Engineer: The target is a CoA-binding domain-containing protein, or possibly one domain of it: MAIFLNKDSKVIVQGMTGATGMKHTKLMLADGTNIVGGVNPRKAGTSVDIDGNEIPVFGTVAEAMEKTGANVSVLFVPPAFAKAAVVEAIDAGIPLAVVITEGIAVHDSAAFYAYAVEKGDKTRIIGPNCPGLITPVSRTPASSRATSPSRAVSAWSRSPAR

The starting minibinder has 81 residues: EYEIRIKPAKYDGEPAYVIDVIDKKKKNKYYLSLPLFVDKNNNAYGRIYSFIKDKKLIKKIIKEIKERLKKRGVKLIKLKQ

This is the structural model for those sequences.
């Protein structure tokens, strides 16, 4: 996570209000990540308190970008929703989308990478297959888990995601 | 020419569908993807993501999706681009 972010990153979390999204948003906030909002189509206009940080929830990536200036989306949506969530981020023109969700079907990943190319490569996509990206500990990843350090995960953005 | 796949799913523990429309011959070619949420009255709403530009075909496919959801007791009431 932190390896793709810097002090100018304004991060939204797609899928923030789910159990996994809430947990990892809390960890990212504790690590100093500038979380400016969450995205949940069902909860637009609400806010969530996480350790005293009141974080607004937007209905779309485009709305979040307009209201906050977000330039990074981190995706914790369920695997069945990942393709649509990444396509939404591409359509909104967000510069960076970090796909954390595991278990995404290969055809879905192929589809959203192809969509990014068709739309002019305006959105850089990192992941999937990077489970160590969220928790850069010495875990040995299988097909969808990283074996390498966080820096090696960022190198995967130059290779086709499968 | 196309296949409609209606997959039940959950988002934040709430009922949903992910509907993918794919080419029958080129299984990695998507026509449409619809993440739909289902409320407690079995009304479905969500967004449509189109991988094709043929508006007439899109309308035909959406009509077929509405009919298939109706057979499952689900009424599609709102679909945003």
């Amino acid at each position: 996570m932190a390896i793709f972010l810097n002090k100018d990153s304004k991060v939204i979390v797609q899928g923030m209000t789910g159990a996994t999204g809430m947990k990892h948003t809390k960890l990212m906030l504790a690590d100093g990540t500038n979380i400016v909002g969450g995205v949940n189509p069902r909860k637009a206009g609400t806010s969530v308190d996480i350790d005293g940080n009141e974080i607004p929830v937007f209905g779309t990536v485009a709305e979040a970008m307009e209201k906050t200036g977000a330039n990074v989306s981190v995706l914790f949506v369920p695997p069945a929703f990942a393709k649509a969530a990444v396509v939404e981020a591409i359509d909104a023109g967000i510069p960076l989308a970090v796909v954390i969700t595991e278990g995404i079907a290969v055809h879905d990943s192929a589809a959203f990478y192809a969509y990014a190319v068709e739309k002019g490569d305006k959105t850089r996509i990192i992941g999937p297959n990077c489970p160590g990206l969220i928790t850069p500990v010495s875990r040995t990843p299988a097909s969808s888990r990283a074996t390498s350090p966080s820096r090696a995960v960022s190198a995967w953005s130059r290779s086709p995601a499968r | 020419e196309y296949e409609i796949r209606i997959k039940p799913a959950k988002y934040d523990g709430e009922p949903a569908y992910v509907i993918d429309v794919i080419d029958k011959k080129k299984k990695n070619k998507y026509y449409l993807s619809l993440p739909l949420f289902v409320d407690k009255n079995n009304n479905a709403y969500g967004r449509i993501y189109s991988f094709i530009k043929d508006k007439k075909l899109i309308k035909k496919i959406i009509k077929e999706i509405k009919e298939r959801l109706k057979k499952r007791g689900v009424k599609l009431i709102k679909l945003k681009q």

How does it sit?

Analyst: Its strands and loops lie against the target's helical residues Phe81, Lys83, Ala84 and Asp108, and reach target loops around Thr17 and Arg42. The structures and binding outcomes here are all predictions, with no experimental measurement behind them.

Engineer: The binder's Tyr11, on strand 1, rests against the target's Val77, Pro78 and Phe81. Does Tyr11Arg strengthen or weaken the complex?

Analyst: It is predicted to weaken it greatly. Arginine keeps Pro78 and Phe81 but loses Val77, and the binder's Asp12 loses hydrogen bonds to the target's Thr17 and Gly18. A flexible, charged chain probably covers this nonpolar patch less well than a ring.

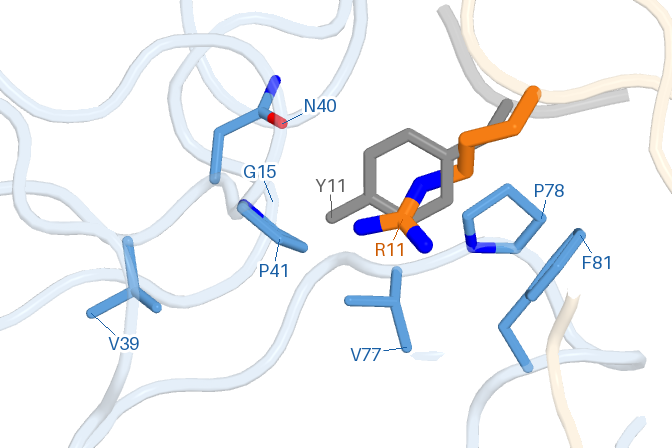
Tyr11Arg near the target's Val77, Pro78 and Phe81, with the old side chain gray, the new one orange and target residues blue. These views use one predicted model apiece and draw its polar contacts as dashes; only those that persist from model to model count as bonds in the text.

Engineer: The binder's loop residue Tyr30 touches the target's Lys83, His107 and Ala111 and hydrogen-bonds to Asp108. Your call on Tyr30Arg: keep, cut or indifferent?

Analyst: Cut; predicted binding is far worse. The mutant cannot be placed reliably, so its contacts are unknown. Arginine could in principle pair with Asp108, but may be repelled by Lys83.

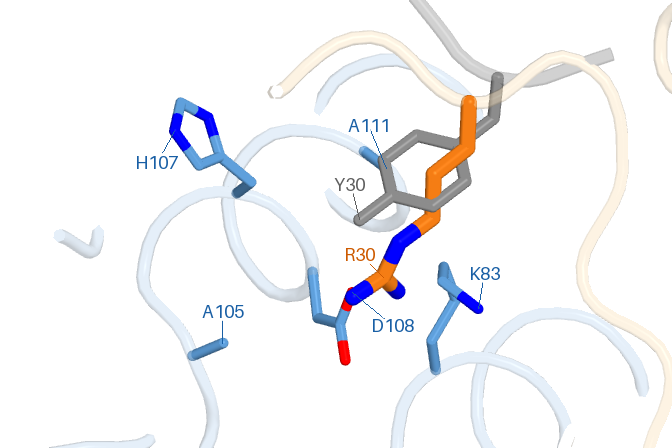
Tyr30Arg overlaid on the earlier pose, near the target's Lys83, His107 and Asp108.

Engineer: Phe51, in a binder loop, nestles against the target's Lys83, Val87 and Tyr115. Is the effect of Phe51Tyr on affinity positive, negative or null?

Analyst: Negative, by prediction. Tyrosine only grazes the target's Lys83 and Ala111. Its hydroxyl may be hard to bury, displacing the ring from Val87 and Tyr115.

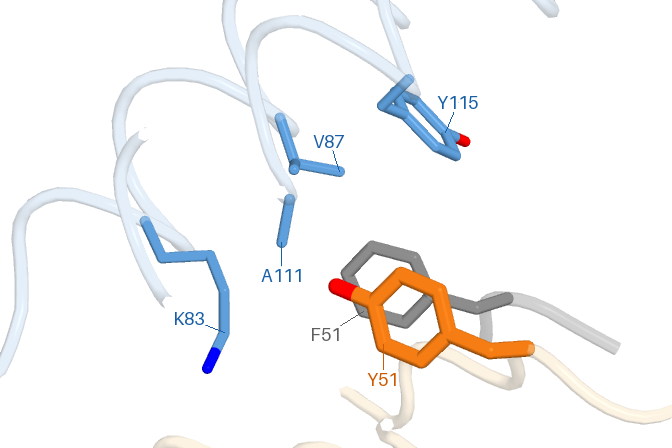
Phe51Tyr among the target's Lys83, Val87, Ala111 and Tyr115.

Engineer: The binder's loop residue Asp12 hydrogen-bonds to the target's Thr17, Asn40 and Gly18 backbone, and forms a salt bridge with Lys43. Which way, if any, would Asp12Gly move binding?

Analyst: Sharply downward in the model. Glycine makes no lasting contact. The binder's Phe37 and Val38 gain contacts with the target's Phe81 and Arg42, respectively, but these apparently cannot replace the carboxylate's polar network. Glycine may also loosen the loop.

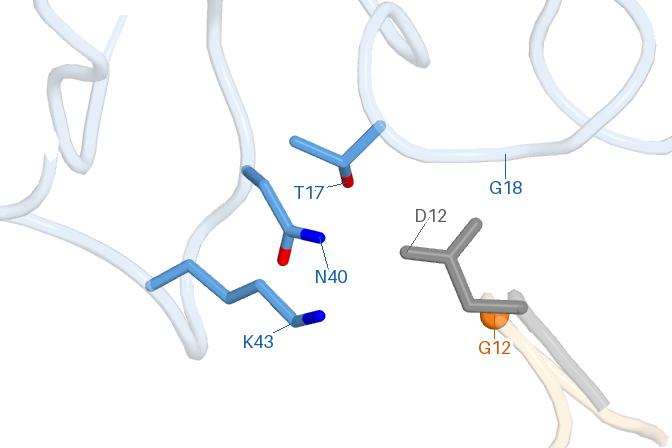
Asp12Gly beside the target's Thr17, Gly18, Asn40 and Lys43.

Engineer: Tyr49, on binder strand 4, lies against the target's Ala84, Val87 and Glu88, hydrogen-bonding to the last. Does Tyr49Phe strengthen or weaken the complex?

Analyst: It is expected to weaken it. The ring keeps all that packing, which points to the lost hydrogen bond with Glu88 as the cost.

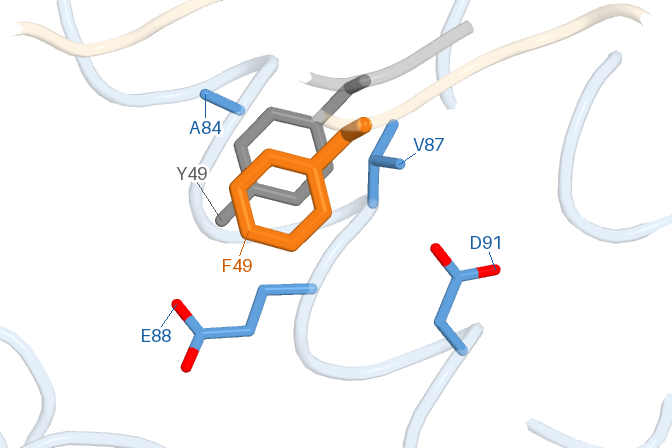
Tyr49Phe near the target's Ala84, Val87 and Glu88.

Engineer: Arg47, on the same binder strand, only brushes the target's Thr60. Keep or cut Arg47Leu, or is it indifferent?

Analyst: Cut; computed binding is much worse. Leucine just grazes the target's Glu88. The binder's Tyr45 loses its hydrogen bond to the target's Arg42, while Phe37 and Val38 gain the contacts seen with Asp12Gly. These shifts don't readily explain so large a drop.

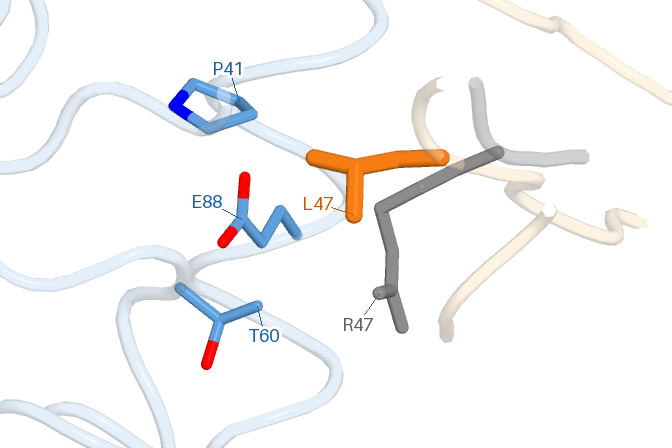
Arg47Leu with the target's Pro41, Thr60 and Glu88.

Engineer: Back to the binder's Tyr30, which packs beside the target's Lys83 and hydrogen-bonds to Asp108. Is Tyr30Lys positive, negative or null?

Analyst: Strongly negative for predicted affinity, again without a trustworthy pose. Both positive replacements fare badly, suggesting that a possible salt bridge is no substitute for the ring and its hydroxyl.

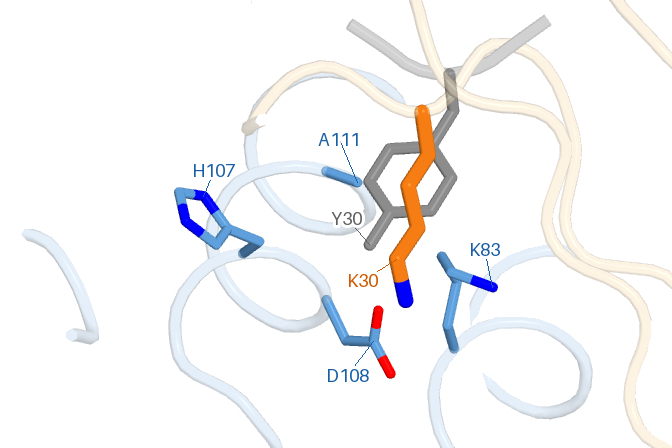
Tyr30Lys overlaid on the earlier pose, near the target's Lys83, His107 and Asp108.

Engineer: And the binder's Tyr49, against the target's Ala84, Val87 and Glu88? Where would Tyr49Met move binding?

Analyst: Downward, in the prediction. Methionine keeps Ala84 and Val87 but loses Glu88. The binder's Phe51 slips off the target's Lys83, though Phe37 and Val38 make the same gains as before. Like phenylalanine, methionine has no hydroxyl for Glu88, the likely shared shortcoming.

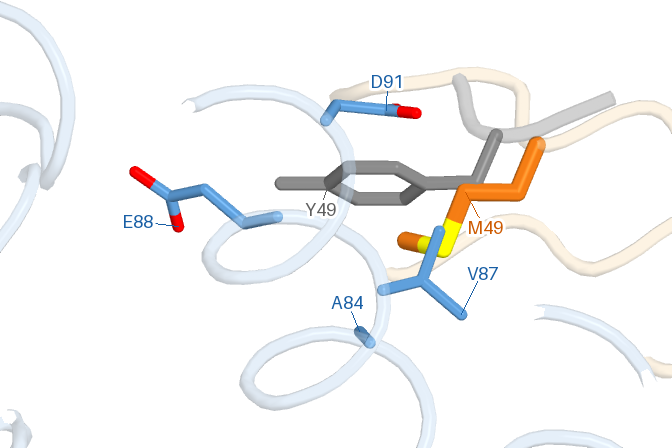
Tyr49Met beside the target's Ala84, Val87 and Glu88.

Engineer: Asp20, on binder strand 2, forms a salt bridge with the target's Lys83 but sits near the like-charged Asp108. Does Asp20Asn strengthen or weaken the complex?

Analyst: It weakens the modelled complex greatly. Asparagine still hydrogen-bonds to Lys83, but the charge pairing is gone, and that probably outweighs any relief from repulsion. The binder's Asp12 and Tyr45 also lose hydrogen bonds, while Val38 gains one.

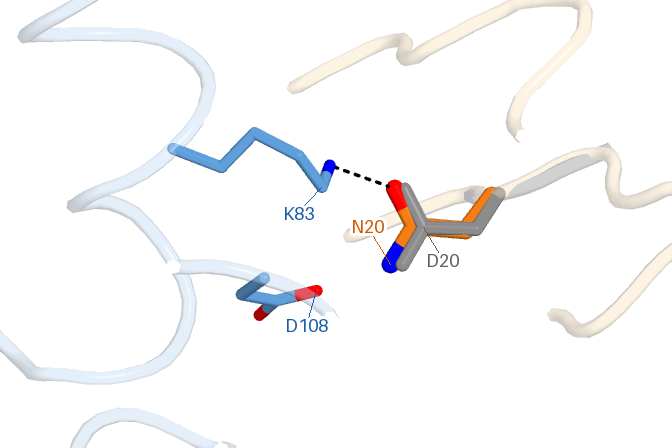
Asp20Asn near the target's Lys83 and Asp108.

Engineer: Pro35, on binder strand 3, sits against the target's Phe81 and Ala84. What is your call on Pro35Arg?

Analyst: Cut; expected binding falls steeply, and no dependable pose emerges. A long, charged side chain plausibly cannot fit this close, nonpolar spot.

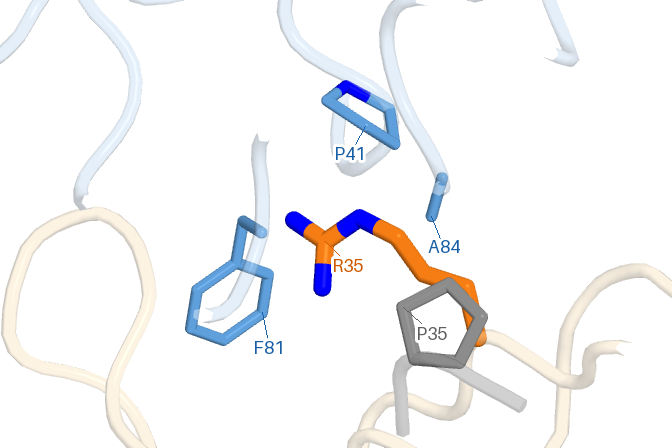
Pro35Arg with the target's Pro41, Phe81 and Ala84.

Engineer: Phe37, further along that binder strand, leans on the target's Pro41 and Arg42. Is Phe37Met positive, negative or null?

Analyst: Negative for predicted affinity. Methionine trades those contacts for the target's Phe81. A flat ring likely covers the Arg42 area better than a flexible chain.

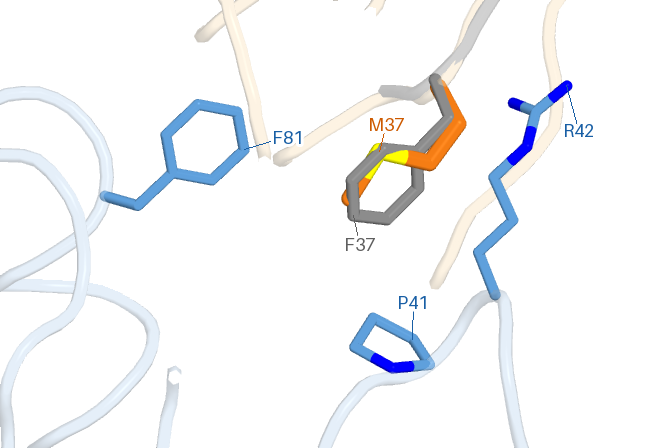
Phe37Met among the target's Pro41, Arg42 and Phe81.

Engineer: Val18, on binder strand 2, touches the target's Ala80 and Phe81. Which way, if any, would Val18Ile move binding?

Analyst: Upward, by prediction, so this mutant becomes the running best. Isoleucine touches the same residues. Its extra carbon may fill the space more snugly while keeping the branched shape that suits a strand.

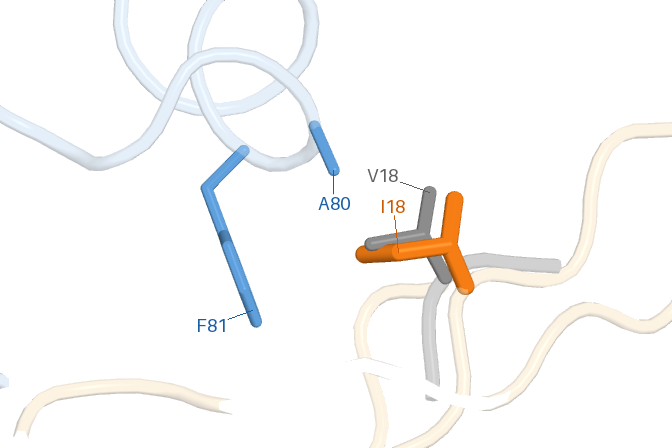
Val18Ile beside the target's Ala80 and Phe81.

Engineer: Ser33, on binder strand 3, hydrogen-bonds to the target's Lys83. Does adding Ser33Thr strengthen or weaken the complex?

Analyst: It is predicted to strengthen it, and the running best now carries Val18Ile/Ser33Thr. Threonine keeps the hydrogen bond and adds packing against the target's Lys83 and Ala84, presumably through its methyl group.

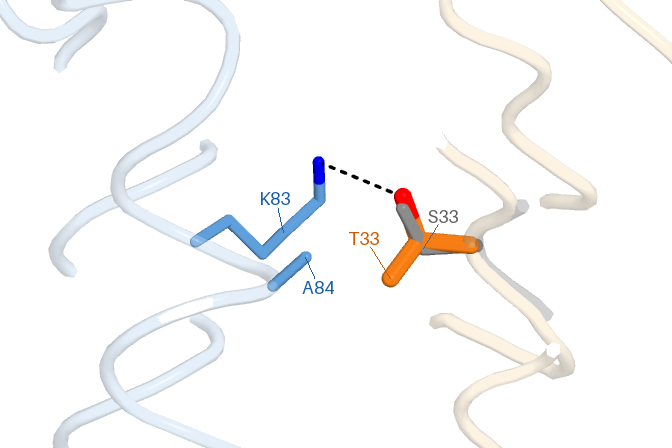
Ser33Thr near the target's Lys83 and Ala84.

Engineer: The binder's Ile18 now rests on the target's Ala80 and Phe81. Ile18Pro: keep, cut or indifferent?

Analyst: Indifferent; predicted binding is about flat, so isoleucine stays. Proline keeps both contacts. The binder's Asp12 regains a salt bridge with the target's Lys43 and the binder's Asn28 reaches the target's His107, while the binder's Phe37 loses a Phe81 contact it had acquired. These changes may cancel.

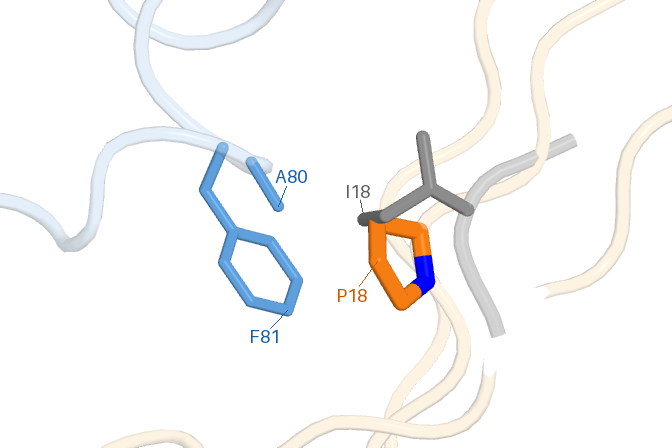
Ile18Pro beside the target's Ala80 and Phe81.

Engineer: Return to the binder's Pro35, against the target's Phe81 and Ala84. Is Pro35Leu positive, negative or null?

Analyst: Negative in the model. Leucine keeps only Phe81, and the binder's Thr33 and Phe37 both lose packing. Since leucine is nonpolar, arginine's charge was probably not the whole problem; proline's compact, rigid shape seems to matter.

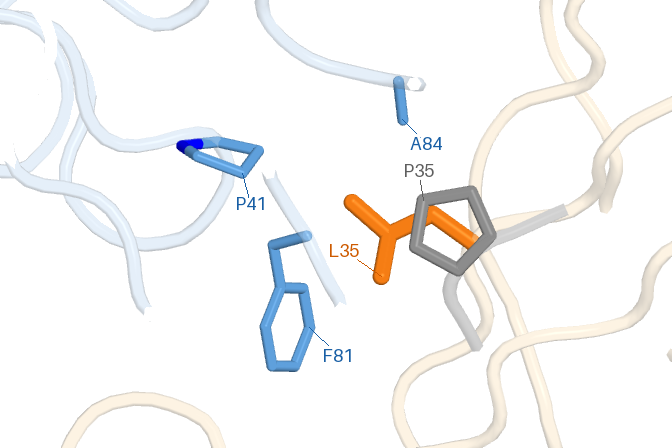
Pro35Leu with the target's Pro41, Phe81 and Ala84.

Engineer: Glu14, on binder strand 2, touches the target's Arg42 and, in the running best, forms a salt bridge with it. Where would Glu14Phe move binding?

Analyst: Predicted binding stays about level, and glutamate remains. Phenylalanine still lies against Arg42, so ring contact may make up for the lost salt bridge.

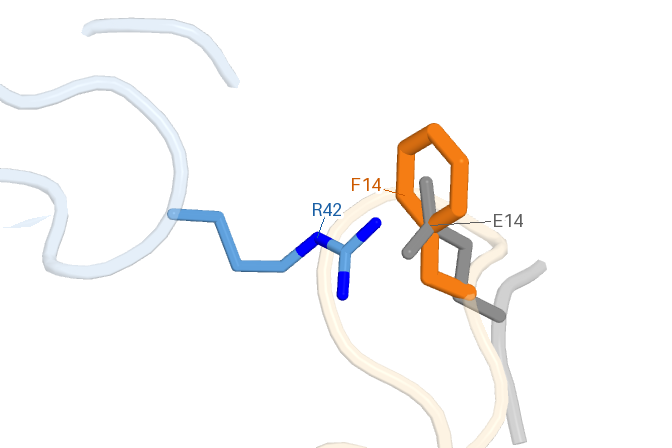
Glu14Phe next to the target's Arg42.

Engineer: The binder's Thr33 hydrogen-bonds to the target's Lys83 and packs against it and Ala84. Does Thr33Trp strengthen or weaken the complex?

Analyst: It is expected to weaken it severely. Tryptophan touches the target's Lys83 and Val87 but loses the hydrogen bond and Ala84. The binder's Tyr30, Pro35 and Tyr49 all lose contacts, as though the bulky ring props the surfaces apart.

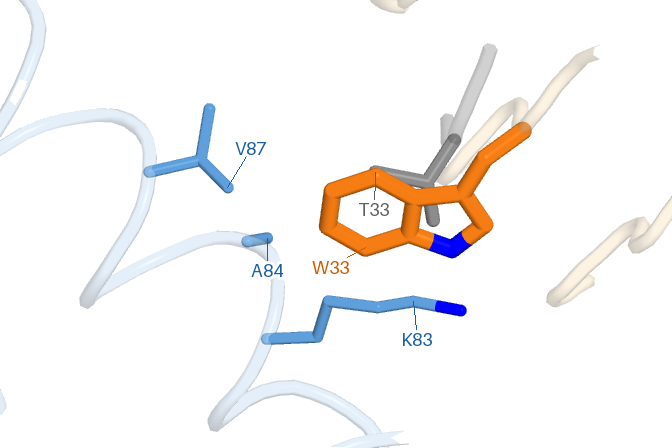
Thr33Trp among the target's Lys83, Ala84 and Val87.

Engineer: In the running best, the binder's Phe37 spans the target's Arg42 and Phe81. Your call on Phe37Ala?

Analyst: Cut; computed binding is far worse. Alanine touches only Arg42 and is presumably too short to cover both. Together with the methionine mutant, this argues for a broad ring here.

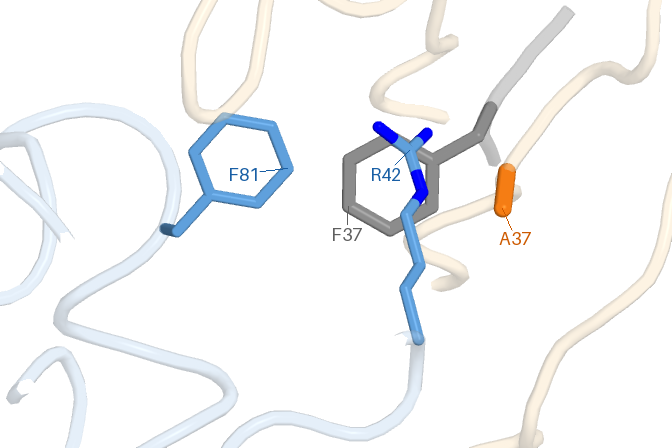
Phe37Ala near the target's Arg42 and Phe81.

Engineer: Which design is best overall?

Analyst: Val18Ile/Ser33Thr, which has a confidently modelled interface and is predicted to bind far better than the start. Its sequence is: EYEIRIKPAKYDGEPAYIIDVIDKKKKNKYYLTLPLFVDKNNNAYGRIYSFIKDKKLIKKIIKEIKERLKKRGVKLIKLKQ

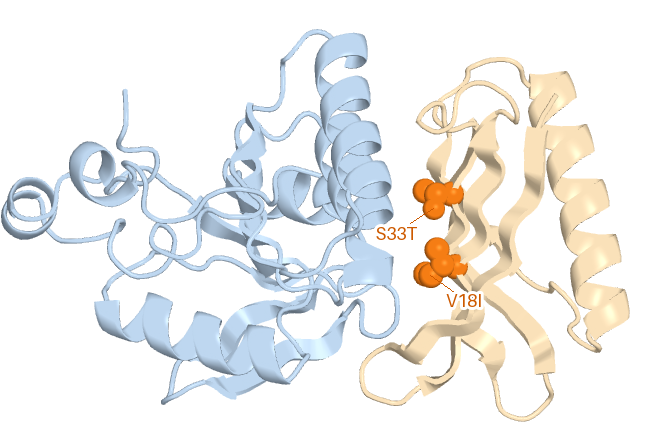
The final complex, with the target pale blue, the binder pale orange and the side chains changed from the start as orange spheres.

Engineer: So what does this target want from a binder?

Analyst: The predictions favor close nonpolar cover of the target's Phe81, supplied by the binder's Ala9, Tyr11, Ala16, Ile18, Pro35 and Phe37. Binder positions 11 and 37 do best with aromatic rings, 35 with proline, and 18 with isoleucine or proline.

Around the target's Lys83, they favor a negative charge at binder position 20, threonine at 33 and phenylalanine at 51. Tyrosines at binder positions 30 and 49 combine packing with hydrogen bonds to the target's Asp108 and Glu88. Position 14 accepts glutamate or phenylalanine. The binder's Asp12 and Arg47 are worth retaining, although neither is a steady contact in the final model.

The predictions argue against positive charges at binder positions 11, 30 and 35, bulk at 33 and 35, a hydroxyl at 51, and losing the hydroxyl at 49. Both predicted gains come from adding a single carbon while preserving the contacts already there.